# A helical minibinder against a Paenibacillus WIAG-tail domain

Target, the WIAG-tail domain from Paenibacillus: MSHGAITAEHVSQGAIGPEHVSQGAISSEHVSLGVITPEHCTFSSIRTTSTRTSALQQFGMSSFAFRELDEKIELTIQFEEAYPHENYVFVAMTNHSSCYAVLKSQFADHVVIEIIRIRIGPQPEGSVSWIVIG

Starting binder, 81 residues: SSSGMSLAEALPVVMMIENPNMSAEMWQQAMAQAEALSEQQREILRDWFRDNKDELRMRARMYLEDNPELRRAFDEFLDEQ

Co-folded model of the target and the binder:
Amino acid sequence: MSHGAITAEHVSQGAIGPEHVSQGAISSEHVSLGVITPEHCTFSSIRTTSTRTSALQQFGMSSFAFRELDEKIELTIQFEEAYPHENYVFVAMTNHSSCYAVLKSQFADHVVIEIIRIRIGPQPEGSVSWIVIG
Amino acid sequence: SSSGMSLAEALPVVMMIENPNMSAEMWQQAMAQAEALSEQQREILRDWFRDNKDELRMRARMYLEDNPELRRAFDEFLDEQ
Repeated sequence: MSHGAITAEHVSQGAIGPEHVSQGAISSEHVSLGVITPEHCTFSSIRTTSTRTSALQQFGMSSFAFRELDEKIELTIQFEEAYPHENYVFVAMTNHSSCYAVLKSQFADHVVIEIIRIRIGPQPEGSVSWIVIG
Repeated sequence: SSSGMSLAEALPVVMMIENPNMSAEMWQQAMAQAEALSEQQREILRDWFRDNKDELRMRARMYLEDNPELRRAFDEFLDEQ
């Protein structure tokens, strides 16, 4: 097959599908620098194929807002997939140095957390980012 | 330790891959929580890193290209798991 016989203008958008590409045919040299971006990679979950005990990783972000004088609020973080047990790792962080998350309860398919502000300030809203691995 | 990157440091790196706009405050909160994990929870994380090291190495190479020192430290951490 000669080099350059097929170019981009010969192929309509979306014409090439998985069935047209043999397993392993695409390697790093076939991908231009910078073509793969975070939008091409969805990392909502990681599973190993090795065992049923392989840890599932999930992540997300939730918004919160304090009422004027509240020092803490309660949030429920619902997982997309339940764990077979409650011994998983859960870590959460807010986008404000004056607010932090505290884990209250762990369940197979959700956690209950509190967002606590150490001082009442002019910006009562924020987001909490979280990861769970179990 | 001789590895340079601790388990408590490695978990925020994974969260940075998922949230590339992670601030210093977010990183510090994640690290503090990771440092407070029980030994049982730490073992879950070590197993997870070990079981997923190839996938995590690939993601780090894609998402940490602007921070080669962090990528190298994370690669070394994974090699030790």

The starting binder laid three helices across the target's strands and neighboring loops. The site combined hydrophobic target side chains, including V89, V91, M93, I131 and I133, with polar groups and accessible backbone. All structures and binding outcomes here were predicted by computation, not measured. Each trial was compared with the parent sequence, the best design up to that point.

## Trial 1: E18D and L45Y

The binder received E to D at position 18, in helix 1, and L to Y at position 45, in helix 3. E18 had touched target F43 and F59, and L45 target I133. The predicted effect was strongly negative, and the pair was discarded. No reliable binding arrangement emerged, so neither the shorter acid nor the bulkier ring could be singled out.

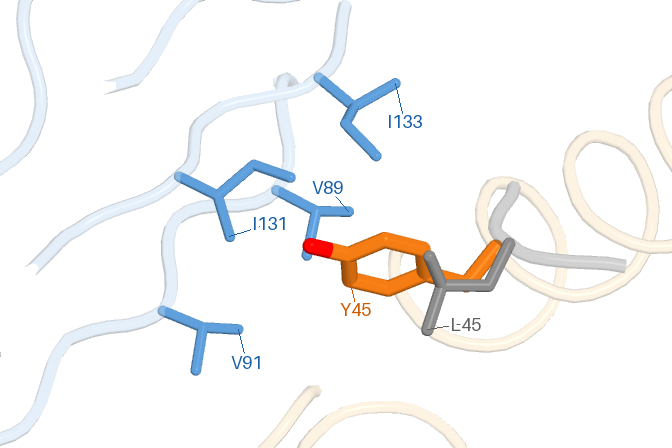
L to Y at position 45 near target V89, V91, I131 and I133, with the old side chain gray, the new one orange and target residues blue. Each close-up shows one of several predicted models, with close polar atoms joined by dashes; a bond that most other predictions lack is treated as absent in the text.

## Trial 2: R59F

R to F at position 59 replaced a helix 3 arginine that lay against target F43 and I46. The substitution was computed to be favorable and was kept. The binder shifted, its new ring met target C41 and F43, and its Q33 gained a hydrogen bond to the backbone of target A101. An uncharged ring probably suited this nonpolar patch better.

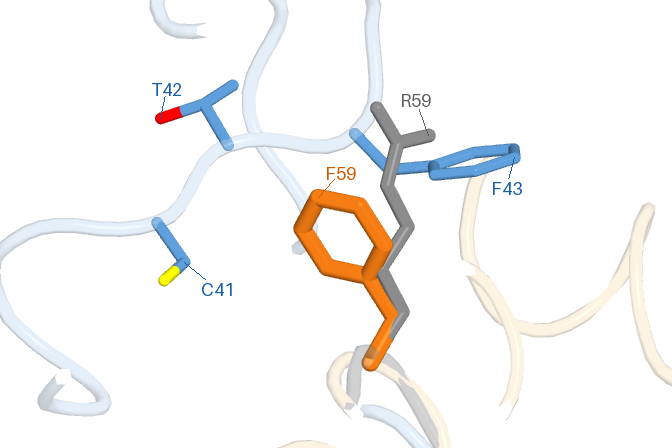
R to F at position 59 beside target C41, T42 and F43, with the old binder laid onto the new pose.

## Trial 3: N19F and W48Y

This trial combined N to F at loop position 19 with W to Y at position 48, in helix 3. Binder N19 had touched target M93 and hydrogen-bonded to S129, while W48 had rested on target F43, A55, Q57 and I133. The predicted effect was positive, and both entered the parent sequence.

Binder F19 spread across target F59, G60, M61, M93, S129 and W130. Binder Y48 stayed on target A55 and I133 and hydrogen-bonded to target Q57, as did binder E18. Broader nonpolar burial and the new polar pairings could each have helped.

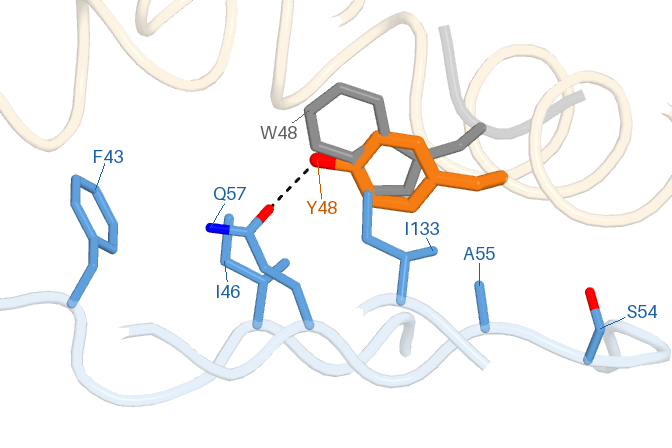
W to Y at position 48 among target F43, I46, S54, A55, Q57 and I133.

## Trial 4: E25I

In helix 2, E to I at position 25 removed an acid that touched target S97. The predicted effect was neutral, and the parent sequence stood. Isoleucine reached target H96 as well as S97, but this polar loop apparently offered little reward for a hydrophobic group.

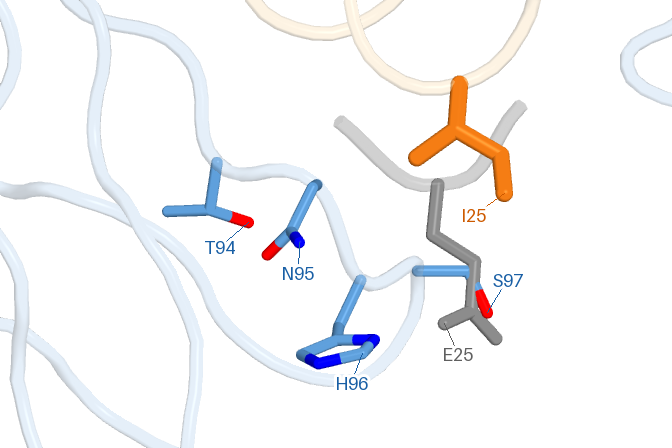
E to I at position 25 beside target T94, N95, H96 and S97.

## Trial 5: W27F

W to F at position 27 altered a helix 2 residue with no lasting target contact. It was computed to be favorable and was carried forward. Phenylalanine also stayed off the target, but the binder shifted, settling its Y48 against target Q57 and its D51 against target S54. The benefit was probably indirect, perhaps through the binder's own packing.

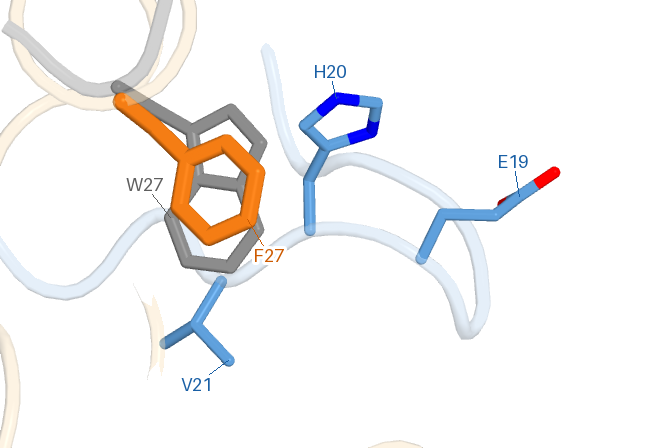
W to F at position 27 with target E19, H20 and V21, the old binder laid onto the new pose.

## Trial 6: M22W

The loop methionine resting on target M93 was changed, M to W at position 22. This was computed to be highly unfavorable, and methionine stayed. Tryptophan still touched target M93, but binder Q33 lost its bond to target A101, and binder E55 its salt bridge to target R52. The rigid, bulky ring may have displaced the binder.

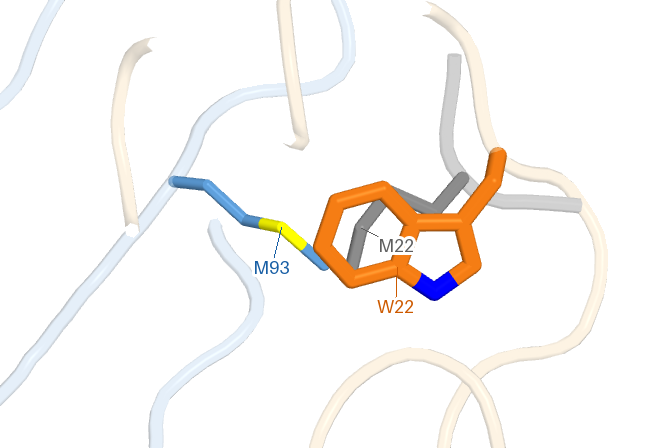
M to W at position 22 beside target M93, with the old binder laid onto the new pose.

## Trial 7: Q33T

Q to T at position 33 shortened a helix 2 side chain that touched target V91 and A92 and hydrogen-bonded to the backbone of A92 and A101. The predicted effect was negative, so glutamine remained. Threonine kept the contact with target V91 and the bond to A92, but seemed too short to bridge to A101.

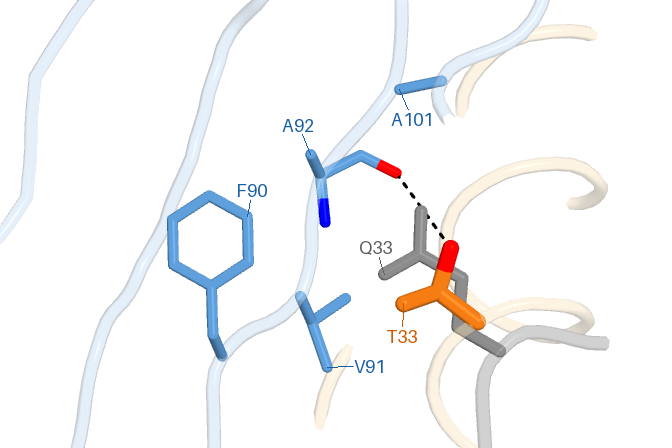
Q to T at position 33 near target F90, V91, A92 and A101.

## Trial 8: D51S

In helix 3, D to S at position 51 replaced an aspartate lying against target S54. No appreciable change was predicted, and it was not adopted. Serine only grazed target R52, suggesting that the S54 contact contributed little.

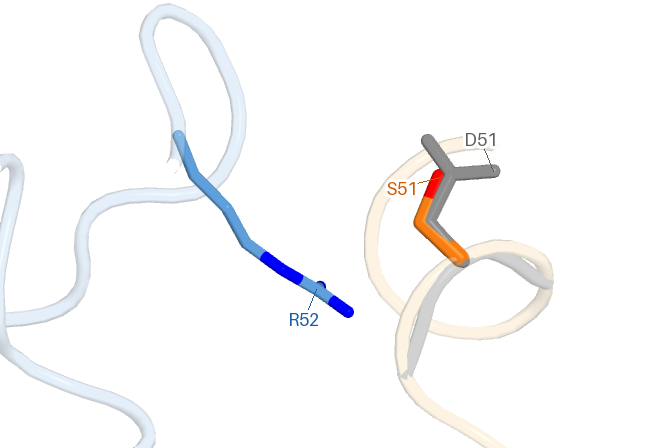
D to S at position 51 near target R52, with the old binder laid onto the new pose.

## Trial 9: P12A and F59R

P to A at position 12, in helix 1, accompanied F to R at position 59, a return to the starting residue. Neither old residue held a steady target contact in the parent sequence. The pair was computed to be unfavorable and was dropped. Binder A12 made no lasting contact, R59 touched target I46, and binder Y48 lost its packing against target Q57. The result agreed with trial 2, although the alanine may have contributed.

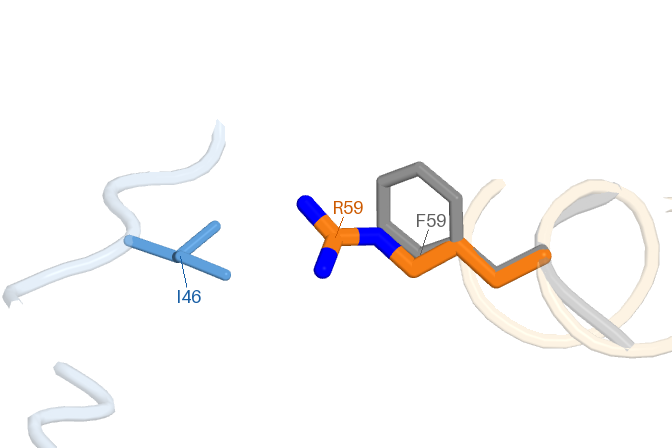
F to R at position 59 near target I46, with the old binder laid onto the new pose.

## Trial 10: F19G

F to G at position 19 removed the ring covering target F59, G60, M61, M93 and S129. The predicted effect was strongly negative, and the ring was retained. Glycine made no persistent contact, presumably leaving the patch uncovered and loosening the binder's loop.

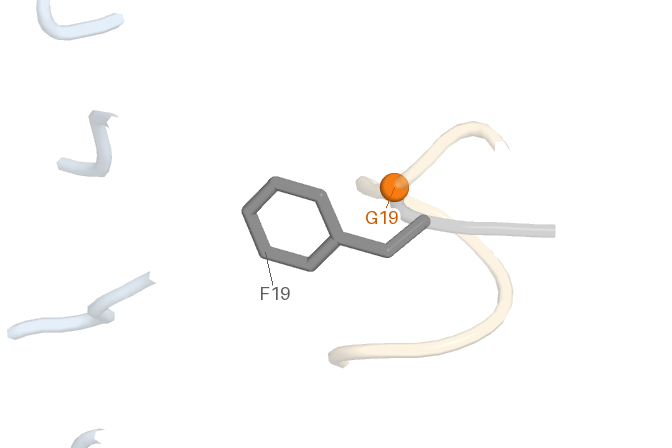
F to G at position 19, with the old binder laid onto the new pose and no target residue close enough to draw.

## Trial 11: F27L

F to L at position 27 again changed a residue without steady target contact. Leucine was computed to be very unfavorable and was set aside. It too stayed off the target, yet binder Q33 lost its hold on target A101 and its packing on A92, and binder E55 its salt bridge. Direct contacts offered no explanation, but phenylalanine may have supported helix 2 better than either the larger tryptophan or the smaller leucine.

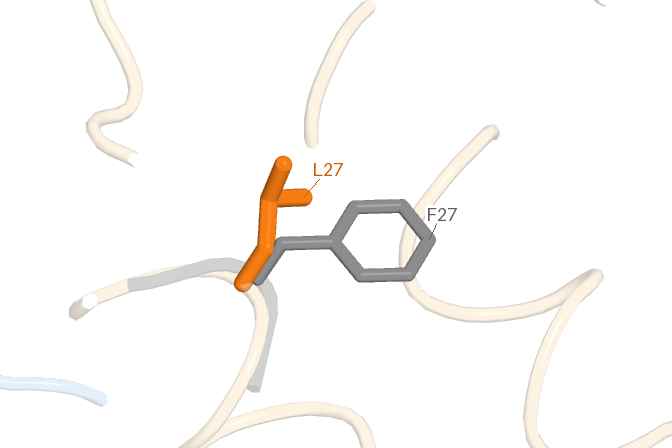
F to L at position 27, with the old binder laid onto the new pose and no target residue within drawing range.

## Trial 12: E25D

E to D at position 25 shortened the acid beside target S97. The predicted effect was negligible, leaving the parent sequence unchanged. Aspartate kept the contact, and together with trial 4 this suggested a tolerant position.

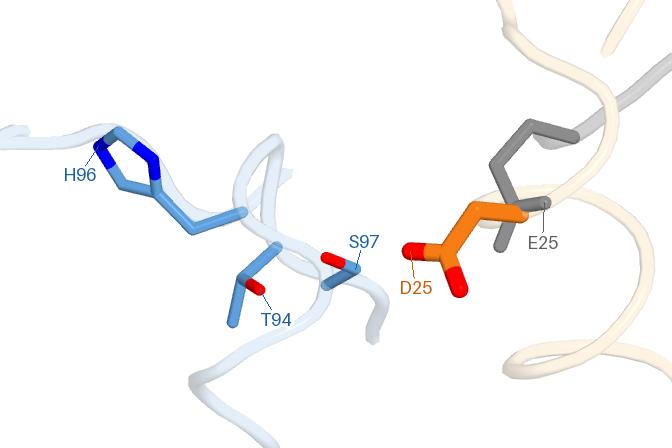
E to D at position 25 beside target T94, H96 and S97.

## Trial 13: E69K

E to K at position 69 reversed a charge in helix 4, where glutamate had no stable target contact. It was computed to be neutral and was not kept. Lysine likewise found no partner on the target, which probably made the charge unimportant.

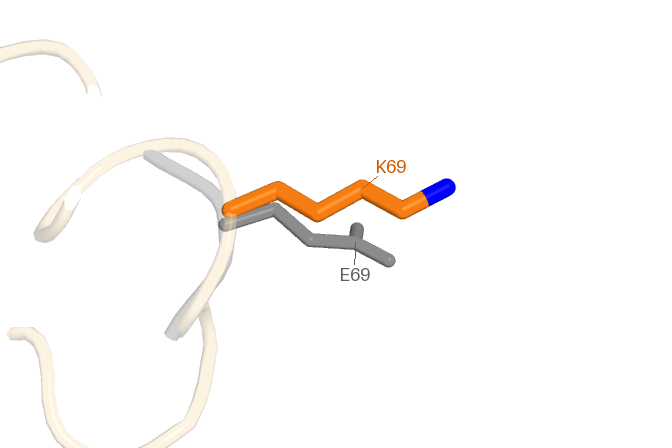
E to K at position 69, with the old binder laid onto the new pose and no target residue near enough to show.

## Trial 14: E55K and A73L

E to K at position 55, in helix 3, came with A to L at position 73, in helix 4. Binder E55 had formed the salt bridge with target R52, while A73 had no regular contact. The predicted outcome was essentially unchanged, and neither was adopted. Binder K55 lay against target I46, and L73 stayed off the target. The salt bridge appeared dispensable, unless other changes offset its loss.

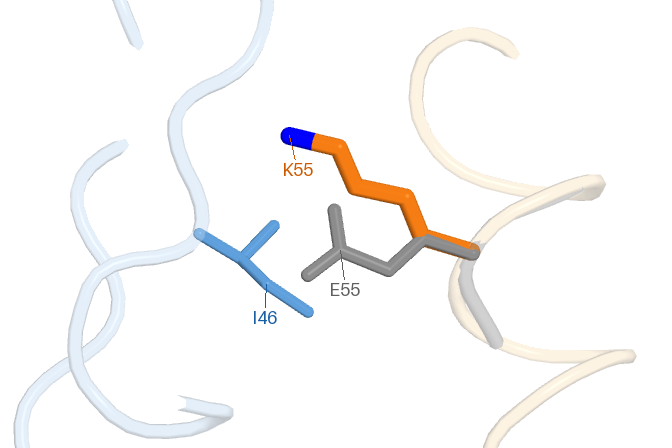
E to K at position 55 near target I46, with the old binder laid onto the new pose.

## Trial 15: M26F

In helix 2, M to F at position 26 replaced a side chain nestled against target M93 and N95. The predicted effect was negative, and methionine was retained. The ring left target M93 for N95, H96 and S97, while binder Q33 lost its bond to target A101. Flexible methionine probably fitted where a rigid ring was pushed toward the polar loop.

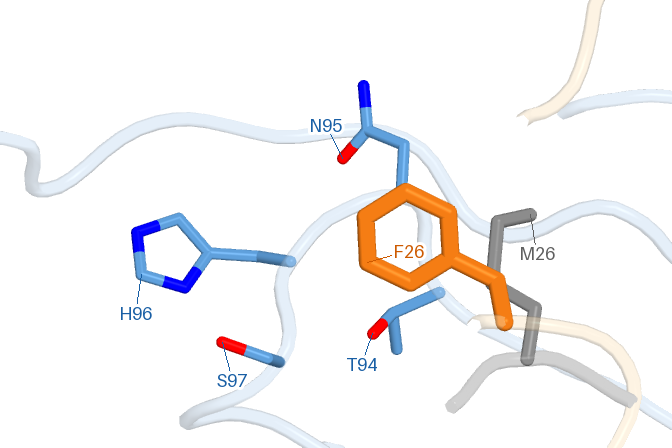
M to F at position 26 beside target T94, N95, H96 and S97.

## Trial 16: Q29R

Q to R at position 29 altered a helix 2 glutamine that touched target M93 and hydrogen-bonded to T94 and to the backbone of T94, H96 and C99. Arginine was computed to be unfavorable and was not carried forward. It bonded to the backbone of target S97 and C99, while binder Q33 lost its link to target A101. Glutamine's amide both donates and accepts hydrogen bonds, which the longer, donor-only arginine probably could not match.

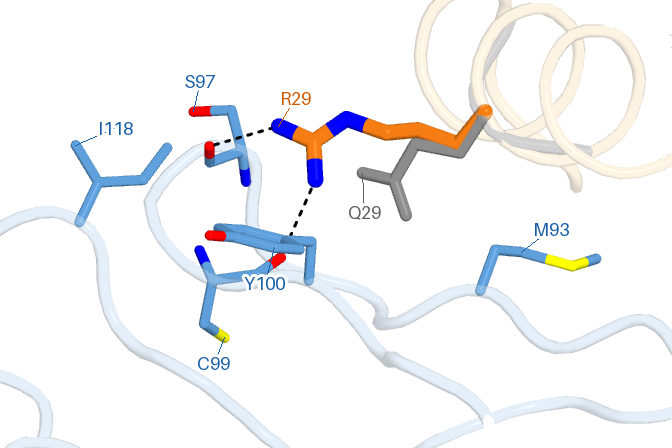
Q to R at position 29 near target M93, S97, C99, Y100 and I118.

## Trial 17: F19K

F to K at position 19 put a charge in place of the ring on target F59, G60, M61, M93 and S129. The predicted effect was sharply negative, and the parent sequence stood. Lysine merely brushed target M93 and S129, apparently a poor match for this largely nonpolar surface.

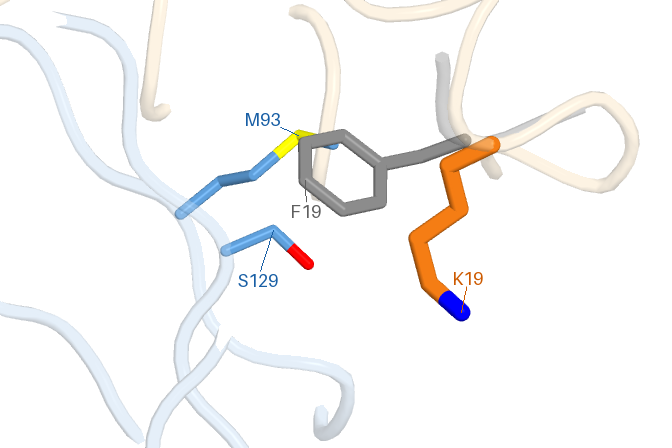
F to K at position 19 near target M93 and S129, with the old binder laid onto the new pose.

## Trial 18: F19M and N21E

Two loop substitutions came together, F to M at position 19 and N to E at position 21. Binder F19 had covered the same patch, and N21 had grazed target G24 and A25. They were computed to be unfavorable and were discarded. Binder M19 retained only target S129, and E21 had no steady partner. Hydrophobicity without a broad ring seemed insufficient, though the glutamate's share was unresolved.

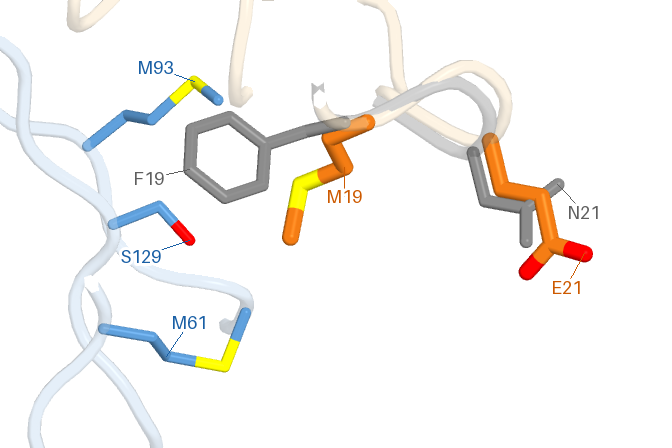
F to M at position 19 and N to E at position 21 with target M61, M93 and S129, the old binder laid onto the new pose.

## Trial 19: I44L

I to L at position 44 reshaped a helix 3 side chain resting on target V89 and I133. The predicted effect was neutral, so isoleucine stayed. Leucine kept target I133 and exchanged V89 for G134, plausibly providing similar nonpolar cover.

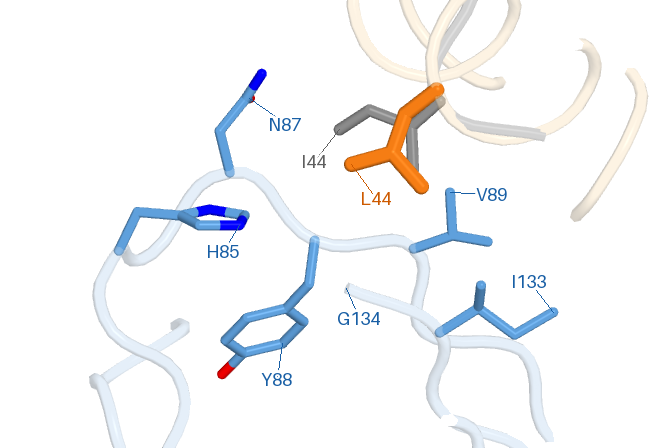
I to L at position 44 among target H85, N87, Y88, V89, I133 and G134, with the old binder laid onto the new pose.

## The final design

The best design came from trial 5 and carried N to F at position 19, W to F at position 27, W to Y at position 48 and R to F at position 59. It was computed to be far more favorable than the start, with a confidently predicted interface.

Final binder: SSSGMSLAEALPVVMMIEFPNMSAEMFQQAMAQAEALSEQQREILRDYFRDNKDELRMFARMYLEDNPELRRAFDEFLDEQ

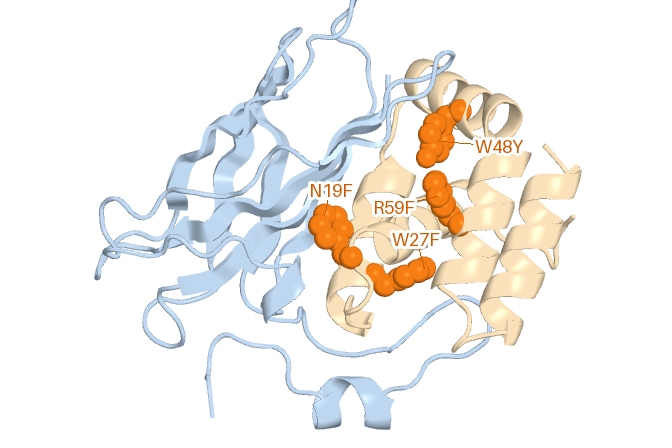
The final complex, with the target pale blue, the binder pale orange and side chains differing from the start as orange spheres.

## What the target wants from a binder

The predictions favored a broad aromatic ring at binder position 19, over target F59, G60, M61 and M93, and flexible methionines at 22 and 26 against target M93. They also favored glutamines at 29 and 33, bonding to the target backbone. Every variant that lost the bond from binder Q33 to target A101 was predicted to fare worse.

Nonpolar binder residues at 11, 15, 44 and 45 covered the target's strands around V89, V91, I131 and I133, and binder Y48 joined packing to a hydrogen bond with target Q57. Phenylalanine was preferred at binder positions 27 and 59, although neither held a steady target contact in the final model. Positions 25, 44, 51 and 69 tolerated the substitutions tried, as did 55 and 73 together.

The predictions argued against glycine or lysine at binder position 19, tryptophan at 22, phenylalanine at 26, leucine at 27, arginine at 29, threonine at 33, and the pairing of aspartate at 18 with tyrosine at 45.